A helical minibinder against a VapC45 PIN-like domain

A protein surface that mixes exposed hydrocarbon with charged groups poses a double problem: a partner must cover the nonpolar side chains while leaving the charges access to water or to a complementary group. The site on this VapC45 PIN-like domain-containing protein from Gammaproteobacteria was of that kind, a largely helical face on which tryptophan, phenylalanine, leucine and valine lay beside lysine and arginine.

The target had this sequence: MRLFIDANLPPALAFALDKLTQPEGHSVSHLTQRFSRSTPDHEWISALATEGEWIVITQDRFKKNDLEKKVFRESGLTAFFLMKGWSSLTYWEKSWKLVRWWPAVIDQAERVQPGASFEIPVNFSGNGKFRQYNY

The starting design was a minibinder of 66 residues: QNMTKKEQLQAEMREQVMELMDLGERAKKAQAAGDEAKLPELVGEIREAKRRFYRTAEEFEEEEEQ

All structures and effects on binding described here were computed rather than measured, and may be mistaken.

In the starting model, the binder's first helix lay against target Trp92 and Trp96 and continued past Ala12 toward Phe15 and Lys19. Its second helix met target Lys19, Leu20, Trp96, Val99, Arg100 and Pro103. A script chose the substitutions, and each variant was made from and compared with the best design so far, called the reference.

The binder substitution Gln10→Thr was predicted to be tolerated, leaving binding about the same. Gln10, in the first helix, had rested against target Trp96, whereas the shorter threonine made no lasting contact with the target. The glutamine's contact therefore seemed to contribute little. The starting design remained the reference.

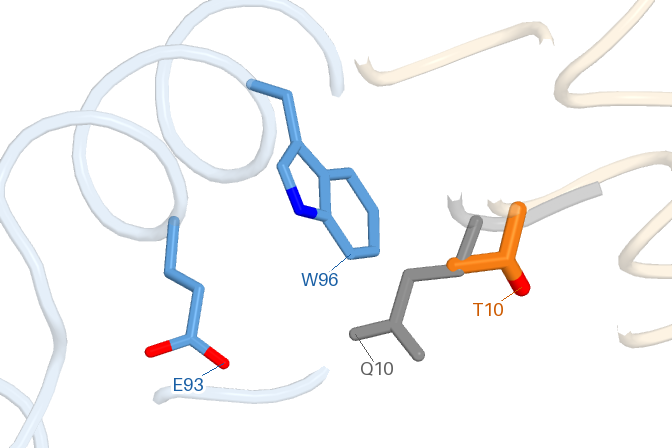
Gln10→Thr is shown beside target Glu93 and Trp96, with the old side chain in gray, the new one in orange and target residues in blue. The close-ups each come from a single predicted structure, whose polar contacts are dashed; a bond that most other predictions lack is treated as absent in the text.

The variant Arg14→Ile/Glu61→Asp was predicted to bind better. In the first helix, Arg14 had touched target Trp92, and isoleucine lay against both Trp92 and Trp96. In the second, Asp61 preserved the salt bridge to target Arg100 but gave up the glutamate's additional packing against that residue. Binder Ala27 also lost contact with target Lys19. A compact hydrocarbon plausibly suited the two indole rings better than a flexible, charged chain, although neither substitution was tested alone. Both were carried into the new reference.

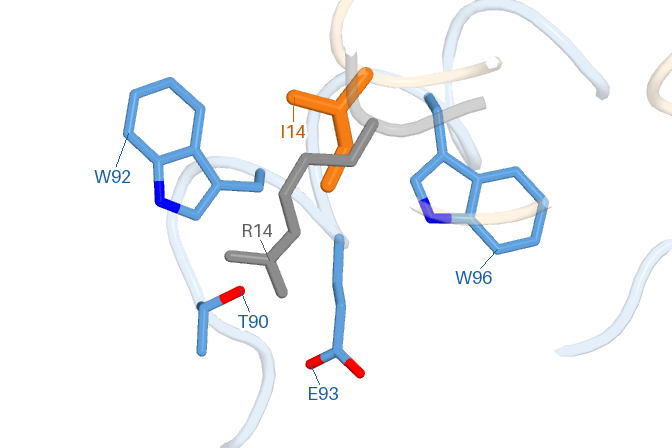
Arg14→Ile is shown with target Thr90, Trp92, Glu93 and Trp96.

With Leu20→Trp/Lys50→Arg, the modelled interaction got weaker. In the reference, binder Leu20 on the first helix only grazed the target's own Leu20, and Lys50 on the second had no persistent partner on the target. The variant could not be placed reliably, so its contacts were unknown. The bulky indole may have crowded its surroundings, but its effect could not be separated from that of the arginine. Neither was kept.

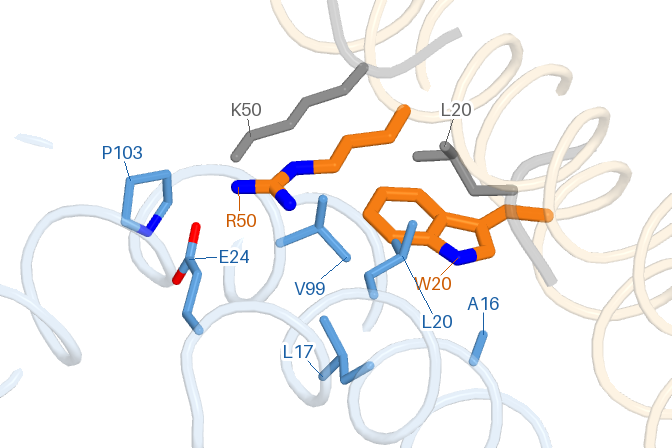
Leu20→Trp/Lys50→Arg is shown with target Ala16, Leu17, Leu20, Glu24, Val99 and Pro103.

Ala57→Lys was predicted to be severely damaging and was discarded. The alanine's methyl group, on the second helix, had sat against target Arg100, and with lysine there the model found no dependable binding arrangement. A long, positively charged chain next to the arginine probably brought both crowding and electrostatic repulsion.

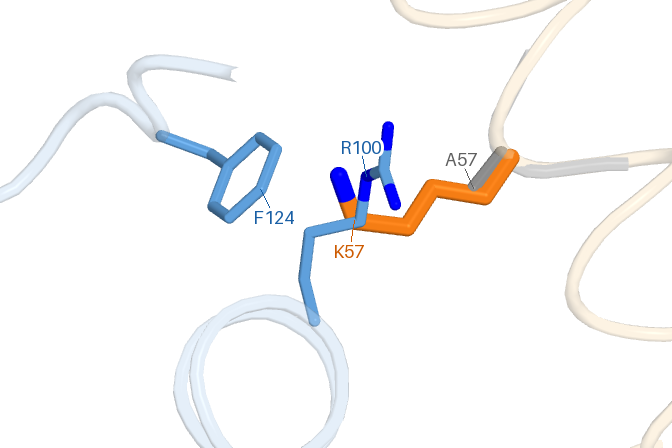
Ala57→Lys is shown near target Arg100 and Phe124, with the variant laid onto the earlier design's pose.

Leu20→Arg was predicted to weaken binding greatly. The binder leucine's faint contact with target Leu20 gave way to an uncertain complex, and the loss of so small a contact hardly explained the result. One possibility was that this position lay in sheltered, nonpolar surroundings where a guanidinium group could not be adequately solvated. The reference kept its leucine.

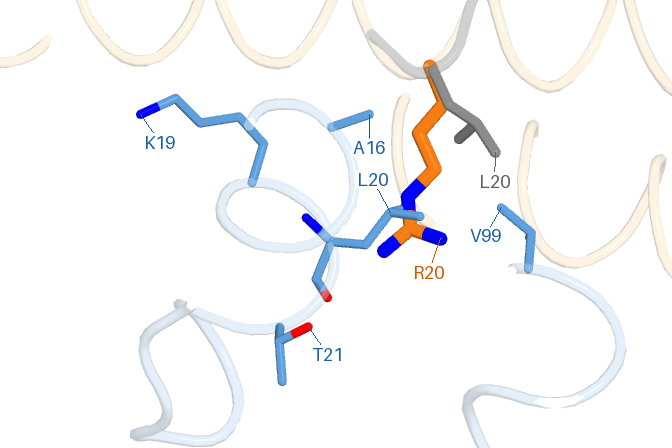
Leu20→Arg, superimposed on the earlier design's pose, is shown with target Ala16, Lys19, Leu20, Thr21 and Val99.

The oppositely charged substitution at that binder position, Leu20→Glu, gave a variant predicted to bind far worse, and it too was dropped. No trustworthy contacts could be assigned in place of the leucine's light touch on the target. Since both signs of charge fared badly, the cost of burying a charge was a likelier explanation than repulsion from any particular target residue.

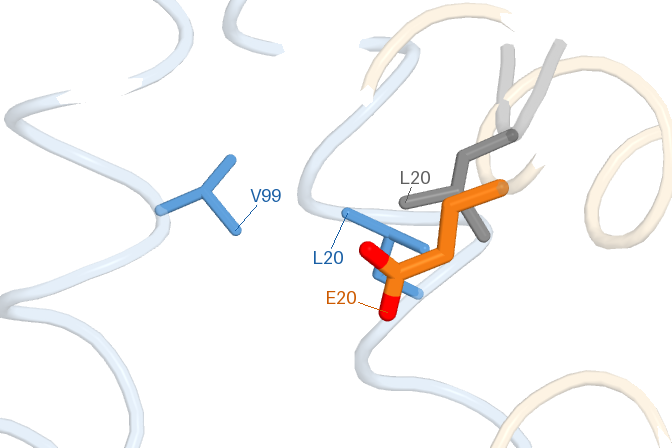
Binder Leu20→Glu is shown beside target Leu20 and Val99.

The modelled interaction became much weaker with Met18→Tyr/Phe53→His. Met18, in the first helix, had packed against target Trp92, while Phe53, in the second, had spanned Trp96, Val99 and Arg100. The variant had no well-defined position on the target. Tyrosine might have been too rigid to mould itself to the indole, and histidine too polar to replace the phenyl ring, but either change could have caused the loss. Both were set aside.

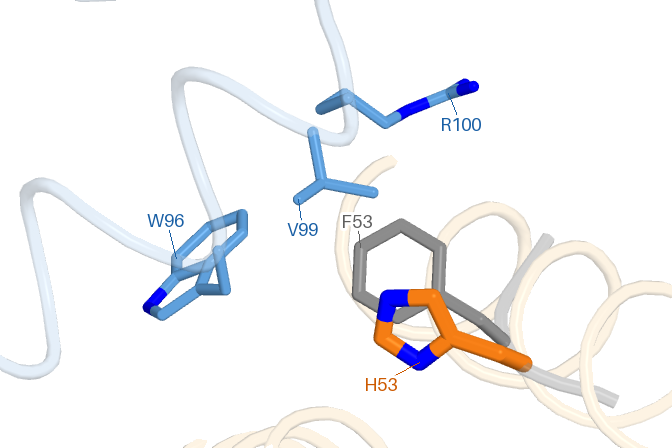
Phe53→His is shown with target Trp96, Val99 and Arg100, with the variant overlaid on the earlier design's pose.

Tyr54→Glu, in the second helix, was predicted to be highly damaging and was not retained. The tyrosine had formed a hydrogen bond to the backbone of target Val99 and leaned on Pro103, whereas the glutamate variant could not be docked with confidence. A carboxylate offers neither a hydroxyl donor nor a broad ring, so it probably could perform neither of the tyrosine's roles.

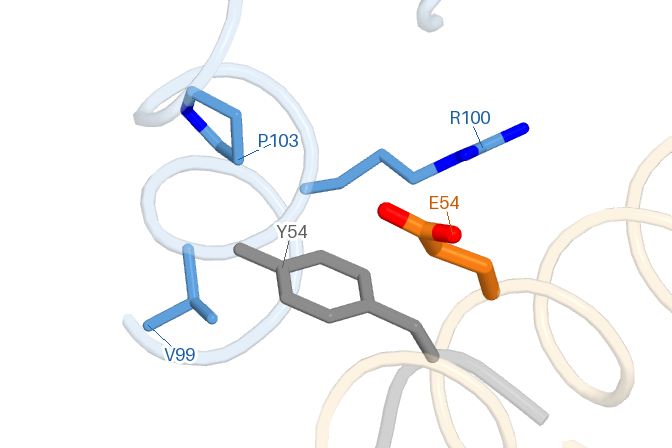
Tyr54→Glu is shown with target Val99, Arg100 and Pro103.

The variant carrying Leu20→Ile was predicted to bind worse, though the loss was smaller than with either charged residue. Here again, the binder leucine's marginal contact was replaced by an unresolved interface. Keeping the position nonpolar seemed to limit the harm, but shape apparently mattered too: isoleucine branches next to the backbone and may have disturbed the local packing of the helices. Leucine stayed.

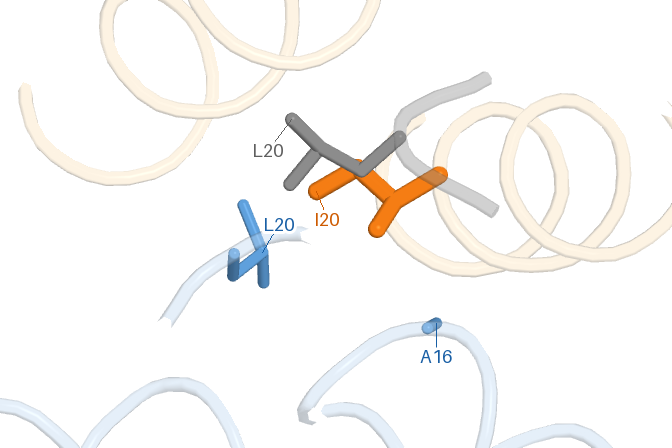
Binder Leu20→Ile is shown beside target Ala16 and Leu20.

Gln10→Met was predicted to weaken binding sharply, so the reference was unchanged. Glutamine had lain against target Trp96, and the methionine variant yielded no reliable complex. The contacts did not explain this, since methionine usually pairs well with aromatic rings and threonine had earlier given up the same contact without evident cost.

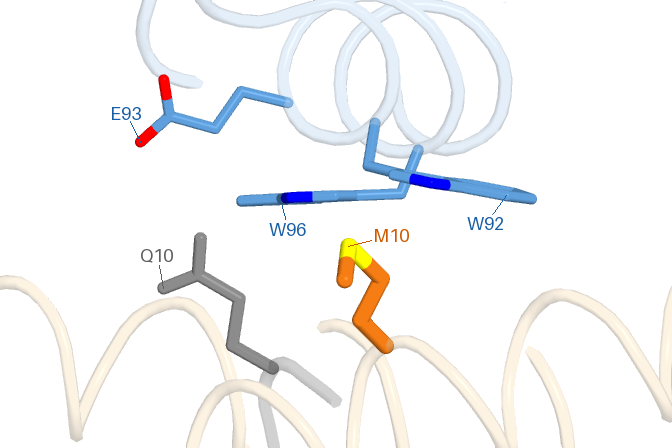
Gln10→Met is shown with target Trp92, Glu93 and Trp96.

With Met21→Thr, the modelled interaction got much stronger. Met21, in the first helix, had touched several target residues in the starting design, but in the current reference it met only Ala12. Threonine contacted Ala12, Leu13 and Trp92, and binder Ile46 on the other helix gained a contact with target Ala16. That a shorter side chain reached more of the target suggested that it let the two surfaces settle closer together. This variant became the reference.

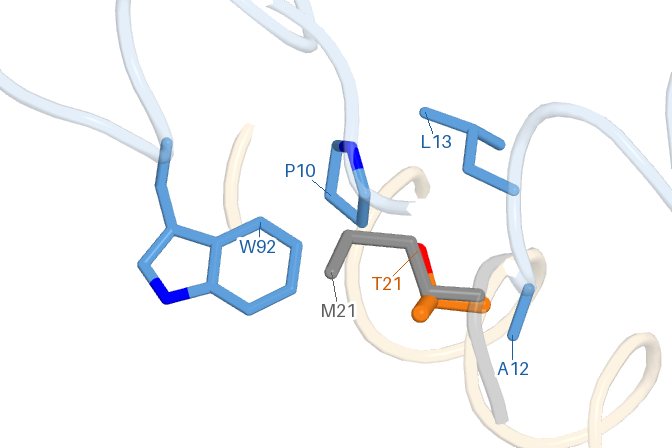
Met21→Thr is shown with target Pro10, Ala12, Leu13 and Trp92, with the old binder laid onto the new pose.

Phe53→Pro/Tyr54→Trp was predicted to be very damaging and was not carried forward. The two original rings had together covered target Trp96, Val99, Arg100 and Pro103, with the tyrosine also hydrogen-bonded to the Val99 backbone. None of these contacts could be confirmed in the variant, whose placement was uncertain. Proline lacks a backbone amide hydrogen and may have distorted the second helix, while tryptophan may have fitted the tyrosine's site poorly. Their separate effects remained unknown.

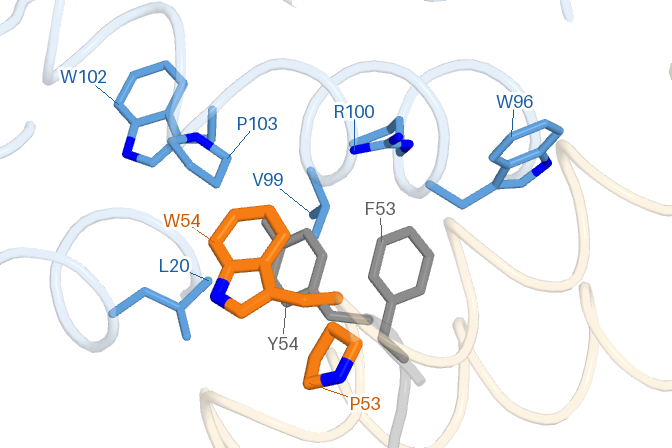
Phe53→Pro/Tyr54→Trp is shown with target Leu20, Trp96, Val99, Arg100, Trp102 and Pro103.

The Thr21→Glu variant was predicted to bind much worse. Threonine had nestled among target Ala12, Leu13 and Trp92, but with glutamate the binder had no convincing bound position. Those neighbours offered no positive charge to compensate a carboxylate, and the longer chain may also have undone the close approach. Thr21 was retained.

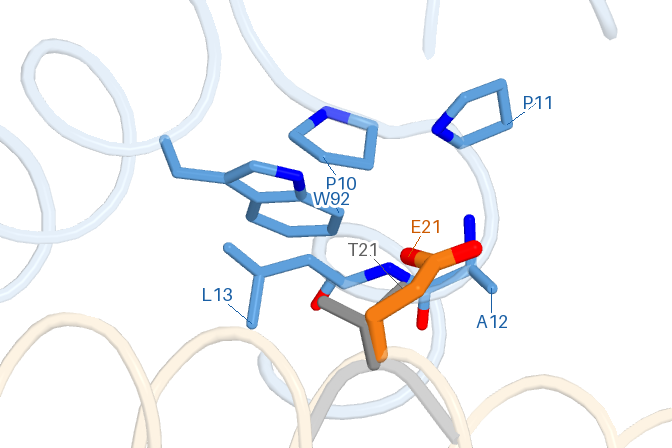
Thr21→Glu, overlaid on the earlier design's pose, is shown with target Pro10, Pro11, Ala12, Leu13 and Trp92.

Met18→Asp was predicted to weaken binding severely and was rejected. The methionine had lain against target Trp92, and no dependable geometry emerged for its replacement. Aspartate is short, charged and relatively unfavorable within a helix, so it may have both uncovered the indole and destabilized the binder. Together with the earlier variant containing tyrosine here, the result was consistent with a preference for a flexible, nonpolar side chain.

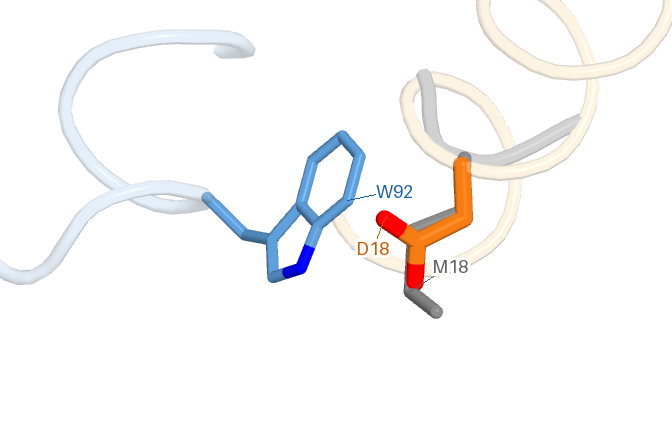
Met18→Asp is shown beside target Trp92, with the variant laid onto the earlier design's pose.

Glu25→Lys/Gln31→Arg, both in the first helix, made the modelled interaction far weaker. Glu25 had only brushed target Ala12, whereas Gln31 had rested on Phe15 and formed a hydrogen bond to Lys19. The variant's interface could not be established. Arginine cannot accept a hydrogen bond as glutamine does and might have been repelled by Lys19, but the charge reversal at binder position 25 could also have contributed. The reference stood.

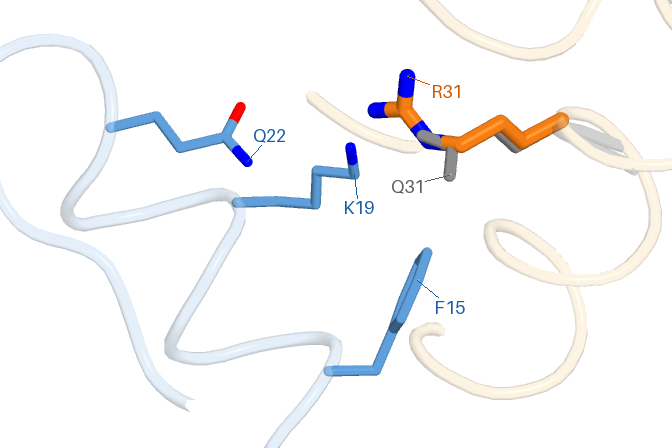
Gln31→Arg, superimposed on the earlier design's pose, is shown with target Phe15, Lys19 and Gln22.

Thr21→Phe was predicted to be strongly damaging and was not adopted. In place of the threonine's contacts with target Ala12, Leu13 and Trp92, the model gave no secure arrangement at all. A phenyl ring would have matched the nonpolar character of these residues, so size was the likelier obstacle. Methionine, glutamate and phenylalanine differed in chemistry, yet all were larger than threonine and all fared much worse.

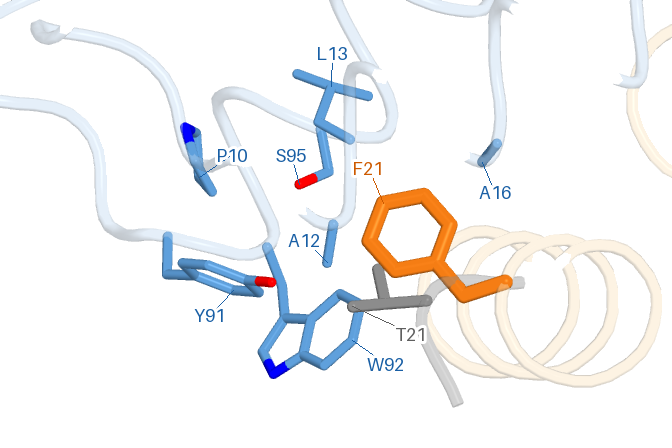
Thr21→Phe is shown with target Pro10, Ala12, Leu13, Ala16, Tyr91, Trp92 and Ser95.

Lys50→Phe was predicted to be advantageous and was carried forward. In this reference, the lysine on the second helix touched only target Leu20, whereas phenylalanine packed against Ala16, Leu17, Leu20 and Val99. The ring probably buried this aliphatic patch more effectively than a chain ending in a charge. The interface also adjusted elsewhere: binder Arg47 gained contact with target Pro23, while binder Thr21 lost contact with target Ala12 and binder Ile46 with target Leu20.

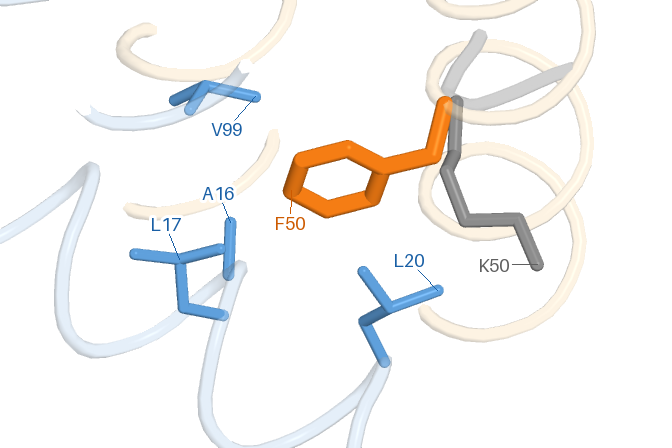
Lys50→Phe is shown with target Ala16, Leu17, Leu20 and Val99.

The best design overall thus carried Arg14→Ile/Met21→Thr/Lys50→Phe/Glu61→Asp. It was predicted to bind far better than the starting design, and its interface was modelled with confidence.

Its sequence was: QNMTKKEQLQAEMIEQVMELTDLGERAKKAQAAGDEAKLPELVGEIREAFRRFYRTAEEFDEEEEQ

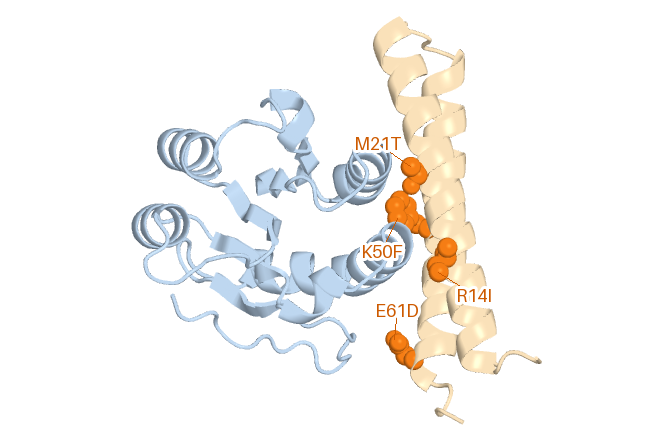
The whole final complex is shown with the target in pale blue, the binder in pale orange and the side chains that differ from the start as orange spheres.

Taken together, the predictions favored a closely fitted nonpolar interface. On the binder's first helix, this meant aliphatic or sulfur-containing side chains at Met13, Ile14, Val17 and Met18 to cover target Trp92 and Trp96, and a small residue, threonine, at position 21. On the second helix, it meant aromatic rings: Phe50 on the patch formed by target Ala16, Leu17, Leu20 and Val99, Phe53 beside Trp96 and Arg100, and Tyr54 against Pro103 with its hydrogen bond to the Val99 backbone. The favored designs met the target's charges with complementary groups, Gln31 for Lys19 and an acid at position 61 for Arg100, and kept the small Ala57 beside that arginine. Support for binder positions 13 and 17 came from contacts alone, and positions 14, 31, 53 and 61 were changed only in pairs.

The predictions argued against bulk at binder position 21, charge in place of the residues at 18, 20, 21 or 54, and a long cationic side chain facing target Arg100. Proline in the second helix was probably also to be avoided. They further favored keeping leucine at binder position 20 and avoiding methionine at position 10, two places where modest contact with the target did not mean that the side chain could be freely exchanged.